Scientist: Which surface of the target, a Cro/CI family transcriptional regulator, does this antibody Fv cover? These are the starting sequences.

Target: MKKDRAIELLGGTPKKAAEAMGYRAVQTIYLWPDVLPQATADRVMGVVGRMSKPGKRRRRAQPTTQEHGHA

Starting design: VH: QVQLVQSGAEVKKPGSSVKVSCKASGYTFTDYYMSWVRQAPGQGLEWIGGIDPDEGITNYNAKFQGRVTITVDKSTTTAYMELSSLRSEDTAVYFCARLGDLEGYLGMDVWGQGTTVTVSS VL: DIQMTQSPSSLSASVGDRVTITCKASQSINNFLAWYQQKPGKAPKFLIYAASSRASGVPDRFSGSGSGTDFTLTISSLQPEDFATYFCQQLYGSSITFGQGTKLEIK

Structure prediction before any mutation:
Amino acid sequence: MKKDRAIELLGGTPKKAAEAMGYRAVQTIYLWPDVLPQATADRVMGVVGRMSKPGKRRRRAQPTTQEHGHA
Amino acid sequence: QVQLVQSGAEVKKPGSSVKVSCKASGYTFTDYYMSWVRQAPGQGLEWIGGIDPDEGITNYNAKFQGRVTITVDKSTTTAYMELSSLRSEDTAVYFCARLGDLEGYLGMDVWGQGTTVTVSS
Amino acid sequence: DIQMTQSPSSLSASVGDRVTITCKASQSINNFLAWYQQKPGKAPKFLIYAASSRASGVPDRFSGSGSGTDFTLTISSLQPEDFATYFCQQLYGSSITFGQGTKLEIK
Repeated sequence: MKKDRAIELLGGTPKKAAEAMGYRAVQTIYLWPDVLPQATADRVMGVVGRMSKPGKRRRRAQPTTQEHGHA
Repeated sequence: QVQLVQSGAEVKKPGSSVKVSCKASGYTFTDYYMSWVRQAPGQGLEWIGGIDPDEGITNYNAKFQGRVTITVDKSTTTAYMELSSLRSEDTAVYFCARLGDLEGYLGMDVWGQGTTVTVSS
Repeated sequence: DIQMTQSPSSLSASVGDRVTITCKASQSINNFLAWYQQKPGKAPKFLIYAASSRASGVPDRFSGSGSGTDFTLTISSLQPEDFATYFCQQLYGSSITFGQGTKLEIK
């Protein structure tokens, strides 16, 4: 997974991607390698899947309902 | 009174390793990416790599990949940079520097005082 | 990696002069450019971010401009305390790179 694709999936900006991933330091997104390590890519796909659920964000959103998890 | 305080000067032989510490105070350590930068005598600045102190995620300059390890200890708010297989060209002042978040624009807004590492036989 | 090339490598100027230092990126970095001032024996000091915004406490005689690949740092009226080496730095790519530095000497 390329860095630019991951950022797009996570909200389109490094700030939104950091919020979605739960990273405290936005600089972590800026300094991602151009091609993400597999562990990071897997975490991105897990986060993207959770973003499609009603009321789900990186905050304490409740309740949740299962929906499409395609990314 | 954001402050980064580094460990003292080191004299090393070729082939050995050095580990420089950087103690952070006056801010939430886990909120800011920590970078390491070096400067050989009379030369420019060279980024070594950095770490997200909360997640432990690292990124290294390809030049140092395989010789450098950057770590943190959250309980002591201290970052570490270890450089192995030292050569004479690794003689430099080593800085830690925090990356600020200035509305999505990155800059090293706080620097440690520097640690002189001398590699000589 | 994005290469940053500064010009000139060194220059001499008198107090009161207007000084311009340039930095060129090997590819567009938009405005993701910082400038640093470093005095002998000291850590670099954060000067400019976002190509043109002054960091806190930086005198208004320092200004930055540019976007894309071509950037300038200008000191409108050189002071004795401005004797230093100046570095540009980019954070657009997946790694951090600095220009090679410009040494400013006071005549």

Colleague: Mainly the loop and helix stretch from Tyr23 to Pro33. The heavy chain, HC, surrounds Arg24, Gln27 and Thr28, and shares Tyr30 and Leu31 with the light chain, LC. Binder residues always carry HC or LC here, and the rest are the target's. Numbering runs sequentially along each chain. None of these binders has been made or tested, so structures and outcomes alike are computed.

Scientist: Up, down or flat: binding after LC S95P?

Colleague: Down, by prediction. LC Ser95 in CDR-L3 only grazes Leu31, and proline makes no lasting contact. Its neighbour LC Ser94 gains packing on Leu31 but loses hydrogen bonds to Asp34 and the Trp32 backbone. Proline's rigid ring may restrict how the loop presents that neighbour.

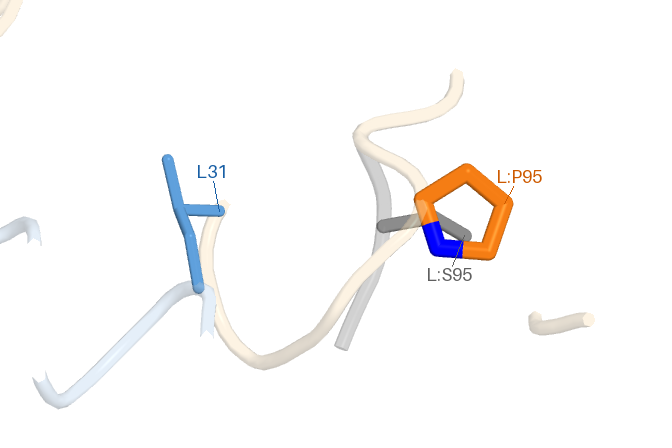
LC S95P near Leu31, with the old side chain in gray, the new one in orange and the target in blue. Only one of the repeated predictions is pictured each time, with dashes for its possible hydrogen bonds; the text counts only contacts that most of the models share.

Scientist: Would HC G100N tighten or loosen the grip on the target?

Colleague: It is predicted to loosen it greatly. HC Gly100 in CDR-H3 hydrogen bonds to Gln27 through its backbone. The mutant cannot be placed reliably on the target, so contacts offer no explanation. The starting design stays.

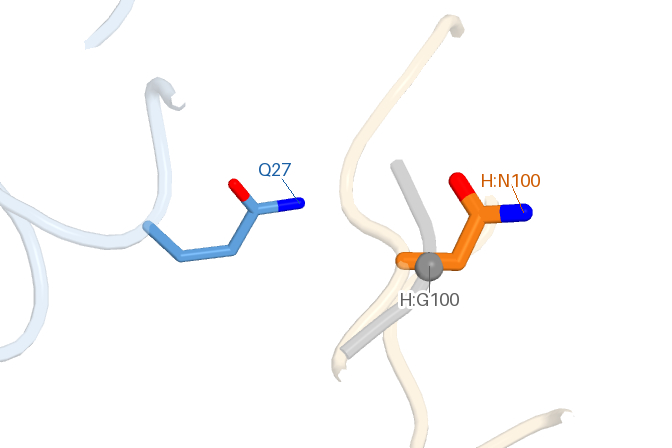
HC G100N near Gln27, with the mutant laid onto the earlier design's pose.

Scientist: How does HC G100I fare against the best design so far?

Colleague: It fares better in the prediction and is carried forward. Isoleucine only brushes Gln27, without glycine's backbone bond. Elsewhere, the HC Tyr33 backbone gains a hydrogen bond to Gln27, and HC Asp101 gains packing and a hydrogen bond with Tyr30. HC Tyr33 stops packing on Thr28, LC Phe32 leaves Tyr30, and LC Ser94 loses its Trp32 bond. The benefit seems indirect, perhaps from a nonpolar side chain shaping the loop.

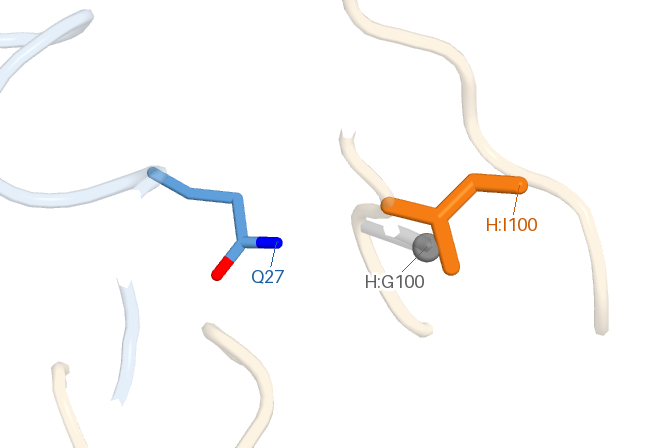
HC G100I beside the target's Gln27.

Scientist: Is binding up, down or flat after HC E55D?

Colleague: Far down, as modelled. HC Glu55 in CDR-H2 rests against Tyr23. Aspartate keeps the charge but is a carbon shorter, so it may reach the ring poorly and put that charge somewhere awkward. This is only a guess, since the mutant has no dependable pose.

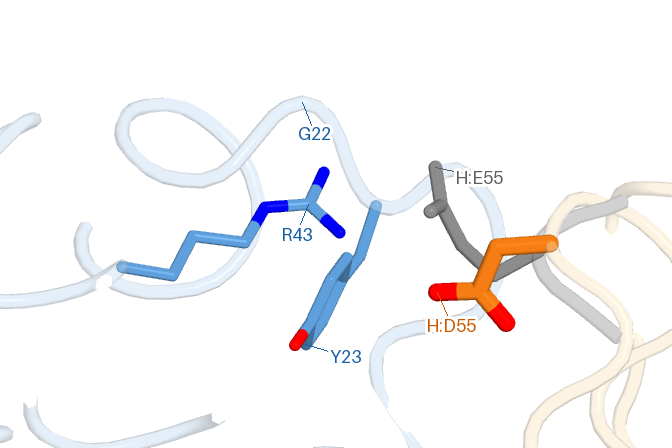
HC E55D laid onto the earlier design's pose, with Gly22, Tyr23 and Arg43.

Scientist: Would HC N59M, I100T and G104R together tighten or loosen the grip?

Colleague: They are expected to loosen it sharply. HC Asn59 in CDR-H2 and HC Gly104 in CDR-H3 only skim Leu31 and Tyr30 respectively, whereas methionine and arginine pack against them. HC Thr100 touches Gln27 as lightly as isoleucine does. The pose shifts, so the added bulk may displace the binder, but no single mutation can be blamed.

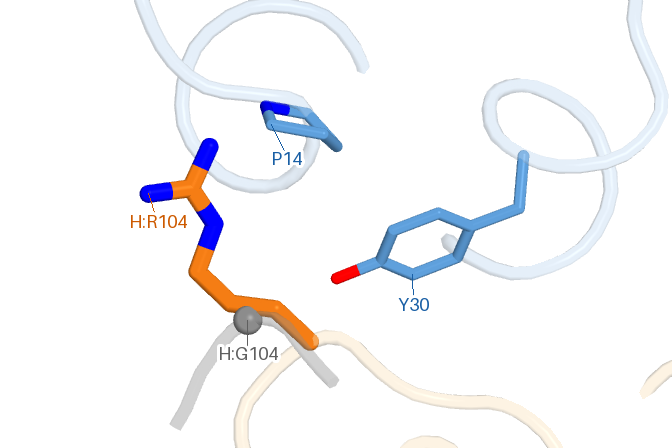
HC G104R with the target's Pro14 and Tyr30.

Scientist: How does a mutant with HC D54E, HC I100G and LC I96V fare?

Colleague: Far worse, by prediction. HC Glu54 lies against Arg24 as aspartate does, and HC Gly100 still grazes Gln27, but the shorter LC Val96 gives up most of isoleucine's contact with Leu31. The Gln27 and Tyr30 contacts that come with HC Ile100 disappear. HC Tyr33 returns to Thr28 and LC Ser94 bonds to Lys3 and Trp32, apparently without compensating. The effects of the individual mutations cannot be separated.

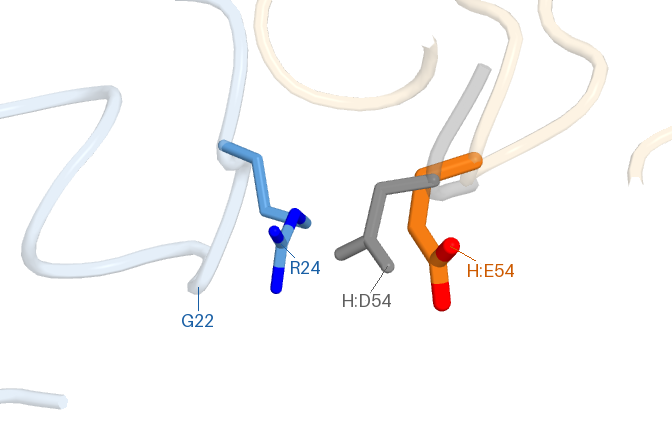
HC D54E with the target's Gly22 and Arg24.

Scientist: Up, down or flat after HC T30M, HC D54Q and LC S94W?

Colleague: Predicted binding goes down. In CDR-H1, HC Met30 trades threonine's hydrogen bond to Arg24 for packing. HC Gln54 stays against Arg24 and adds a bond to its backbone, while LC Trp94 settles on Pro33, which serine only brushes. However, the bonds from HC Tyr33 to Gln27 and HC Asp101 to Tyr30 vanish. Those losses, or removing a negative charge near Arg24, may outweigh the gains.

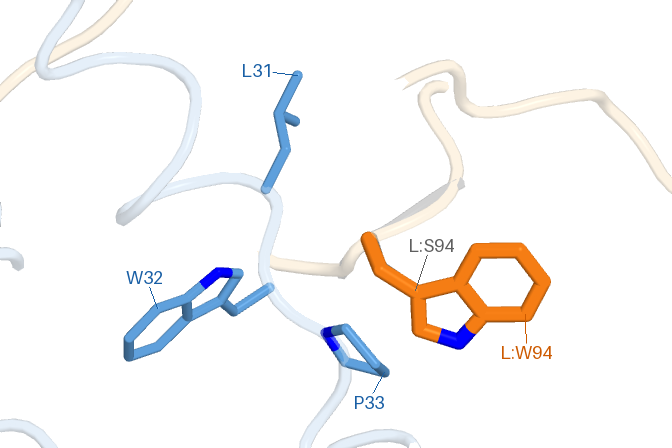
LC S94W with Leu31, Trp32 and Pro33, the old binder laid onto the new pose.

Scientist: Would HC G104M tighten or loosen the grip?

Colleague: Loosen it, as computed. Glycine has only a glancing contact with Tyr30, and the mutant makes a backbone hydrogen bond to it, so the contacts don't explain the drop. Possibly this part of CDR-H3 benefits from glycine's flexibility or small size.

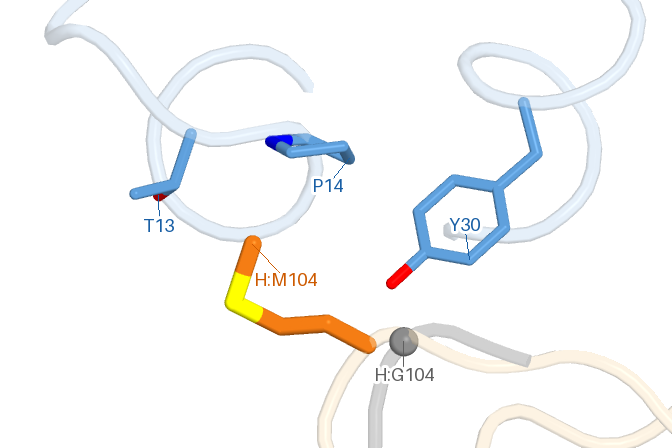
HC G104M with the target's Thr13, Pro14 and Tyr30.

Scientist: How does HC D54R fare?

Colleague: Much worse in the prediction. Both side chains lie against Arg24, but arginine replaces a complementary charge with a like one, making repulsion the likely cause. Hydrogen bonds go too: HC Thr30 to Arg24, HC Tyr33 to Gln27 and HC Asp101 to Tyr30. Renewed contacts with Thr28, Trp32 and Asp34 seem not to cover the cost.

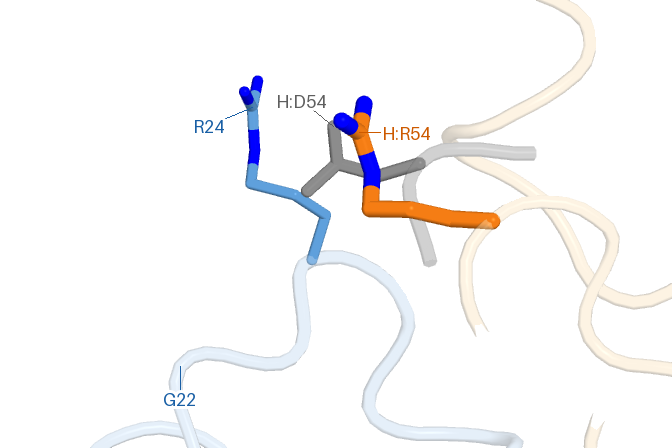
HC D54R with the target's Gly22 and Arg24.

Scientist: Up, down or flat: binding after HC E55G?

Colleague: Down, as modelled. Glycine has no side chain to replace glutamate's against Tyr23. HC Tyr33 gains packing on Thr28 and HC Asn59 on Leu31, but Gln27 loses its bond to HC Tyr33 and its packing with HC Leu106. As with aspartate, reach appears to matter here.

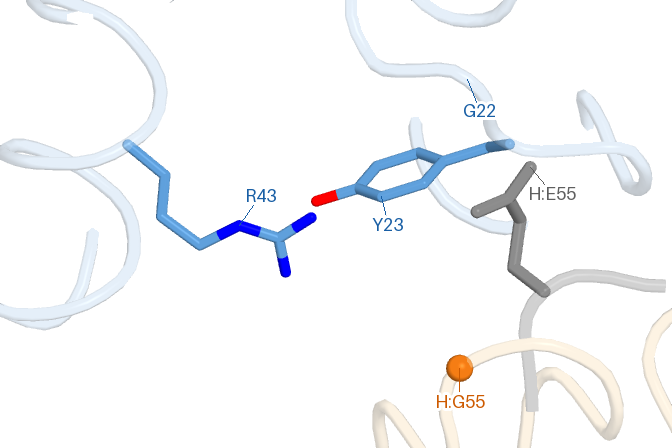
HC E55G with the target's Gly22, Tyr23 and Arg43.

Scientist: Would HC D31W tighten or loosen the hold?

Colleague: It is predicted to loosen it. HC Asp31 in CDR-H1 forms a salt bridge with Arg24, whereas tryptophan simply lies against it. The pose moves and HC Asp54 picks up a salt bridge to Arg24, which seems an incomplete substitute. The best design so far still carries only HC G100I.

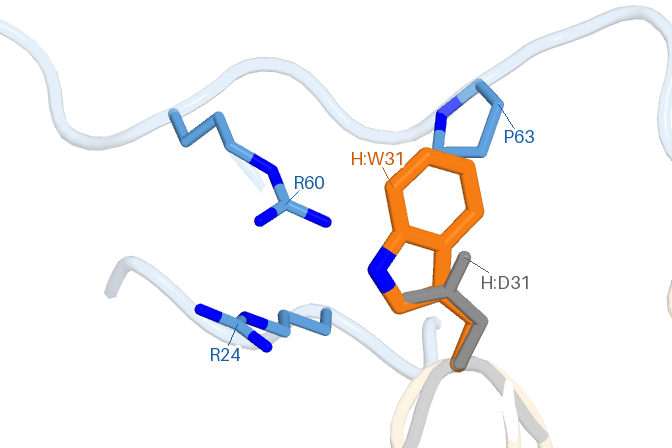
HC D31W with Arg24, Arg60 and Pro63, the old binder laid onto the new pose.

Scientist: How does the mutant with HC T30L, D31E and E55Q compare?

Colleague: It fares better by prediction, and all three mutations are kept. HC Leu30 packs against Arg24 in place of threonine's hydrogen bond. HC Glu31 preserves the salt bridge and adds packing there. HC Gln55 keeps glutamate's contact with Tyr23 and bonds to the Gly22 backbone, plausibly because an amide can donate a hydrogen bond. Enclosing Arg24 while retaining its charge partner may help, but the credit belongs to the group.

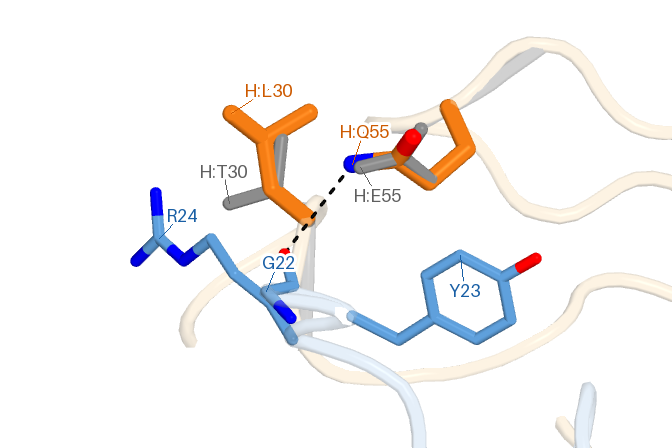
HC E55Q and HC T30L with Gly22, Tyr23 and Arg24, the old binder laid onto the new pose.

Scientist: Is binding up, down or flat after HC I100A?

Colleague: About flat, as computed, so isoleucine stays. Either side chain merely grazes Gln27, and LC Ser94 gains packing on Pro33. Isoleucine's bulk therefore seems unnecessary, and even a small nonpolar side chain may restrain the loop in a way glycine cannot.

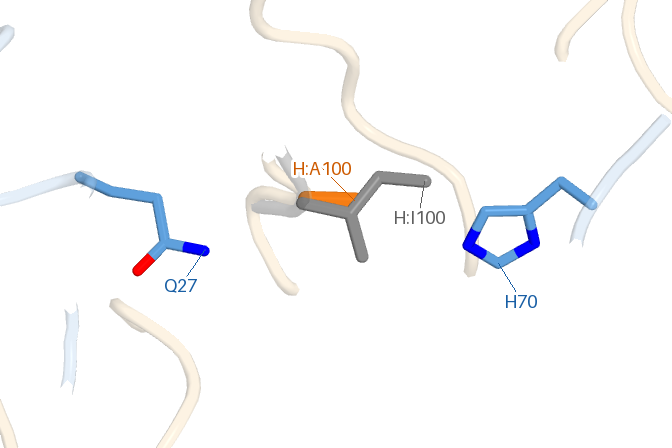
HC I100A with Gln27 and His70, the old binder laid onto the new pose.

Scientist: Would HC D101E tighten or loosen the grip?

Colleague: It is expected to tighten it, and becomes the best design so far. Both acids pack against Val26 and Tyr30 from CDR-H3, but glutamate exchanges the Tyr30 hydrogen bond for a salt bridge with Lys15. Its extra carbon probably brings that charge within reach. The pose shifts, with LC Phe32 returning to Tyr30 and HC Leu99 losing its backbone bond to Gln27.

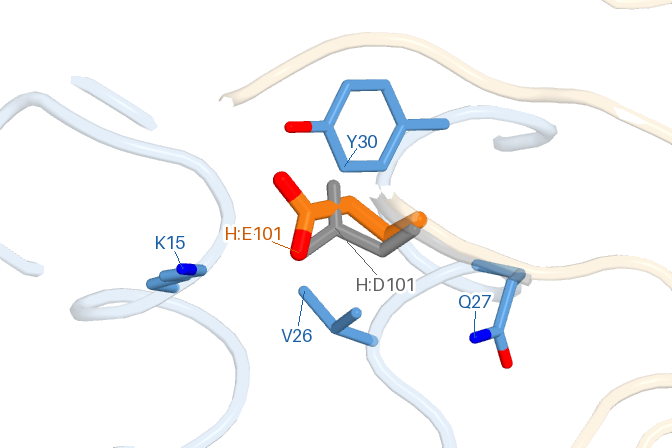
HC D101E with Lys15, Val26, Gln27 and Tyr30, the old binder laid onto the new pose.

Scientist: How does HC Y33E fare against that design?

Colleague: Worse in the prediction, so tyrosine stays in CDR-H1. Glutamate retains the backbone bond and packing with Gln27 and adds a hydrogen bond to Thr28, but loses tyrosine's contact with Leu31. The binder shifts, bringing HC Leu106 onto Leu31 and breaking a hydrogen bond that HC Gln55 makes to Arg43 in the best design so far. An aromatic ring probably suits the nonpolar Leu31 better than a charge does.

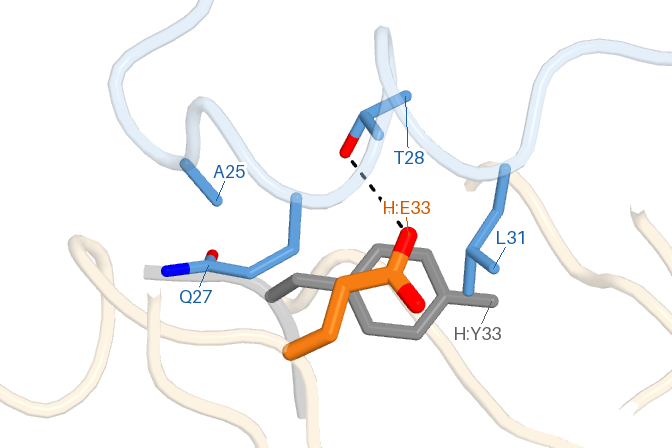
HC Y33E with the target's Ala25, Gln27, Thr28 and Leu31.

Scientist: Which design is best overall?

Colleague: The one with HC T30L, D31E, E55Q, G100I and D101E. It is predicted to bind far better than the start, and its interface is modelled with confidence.

Final design: VH: QVQLVQSGAEVKKPGSSVKVSCKASGYTFLEYYMSWVRQAPGQGLEWIGGIDPDQGITNYNAKFQGRVTITVDKSTTTAYMELSSLRSEDTAVYFCARLIELEGYLGMDVWGQGTTVTVSS VL: DIQMTQSPSSLSASVGDRVTITCKASQSINNFLAWYQQKPGKAPKFLIYAASSRASGVPDRFSGSGSGTDFTLTISSLQPEDFATYFCQQLYGSSITFGQGTKLEIK

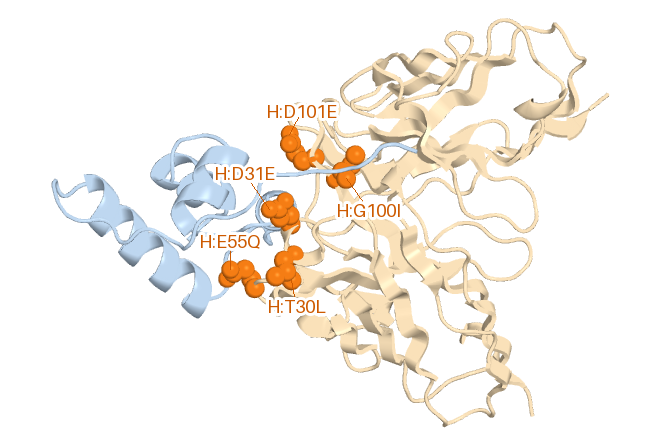
The whole final complex, with the target pale blue, the binder pale orange and side chains that differ from the start as orange spheres.

Scientist: So what does this target want from a binder?

Colleague: The predictions favor acids that reach its positive charges: HC Glu31 for Arg24 and HC Glu101 for Lys15. HC Leu30 and HC Asp54 flank Arg24, and HC Asp52 bonds to Thr28. Tyr23 suits a long polar side chain such as HC Gln55, alongside HC Ile57. Over Gln27, Tyr30 and Leu31, the favored design uses aromatic and aliphatic packing from HC Tyr33, HC Leu99, HC Leu106, LC Phe32 and LC Ile96. CDR-H3 does best with isoleucine or alanine at HC position 100 and glycine at HC position 104.

The predictions argue against putting a positive charge beside Arg24, replacing its acidic partner with a bulky ring, shortening HC position 55 or swapping HC Tyr33 for an acid. They also disfavor asparagine at HC position 100 and proline at LC position 95.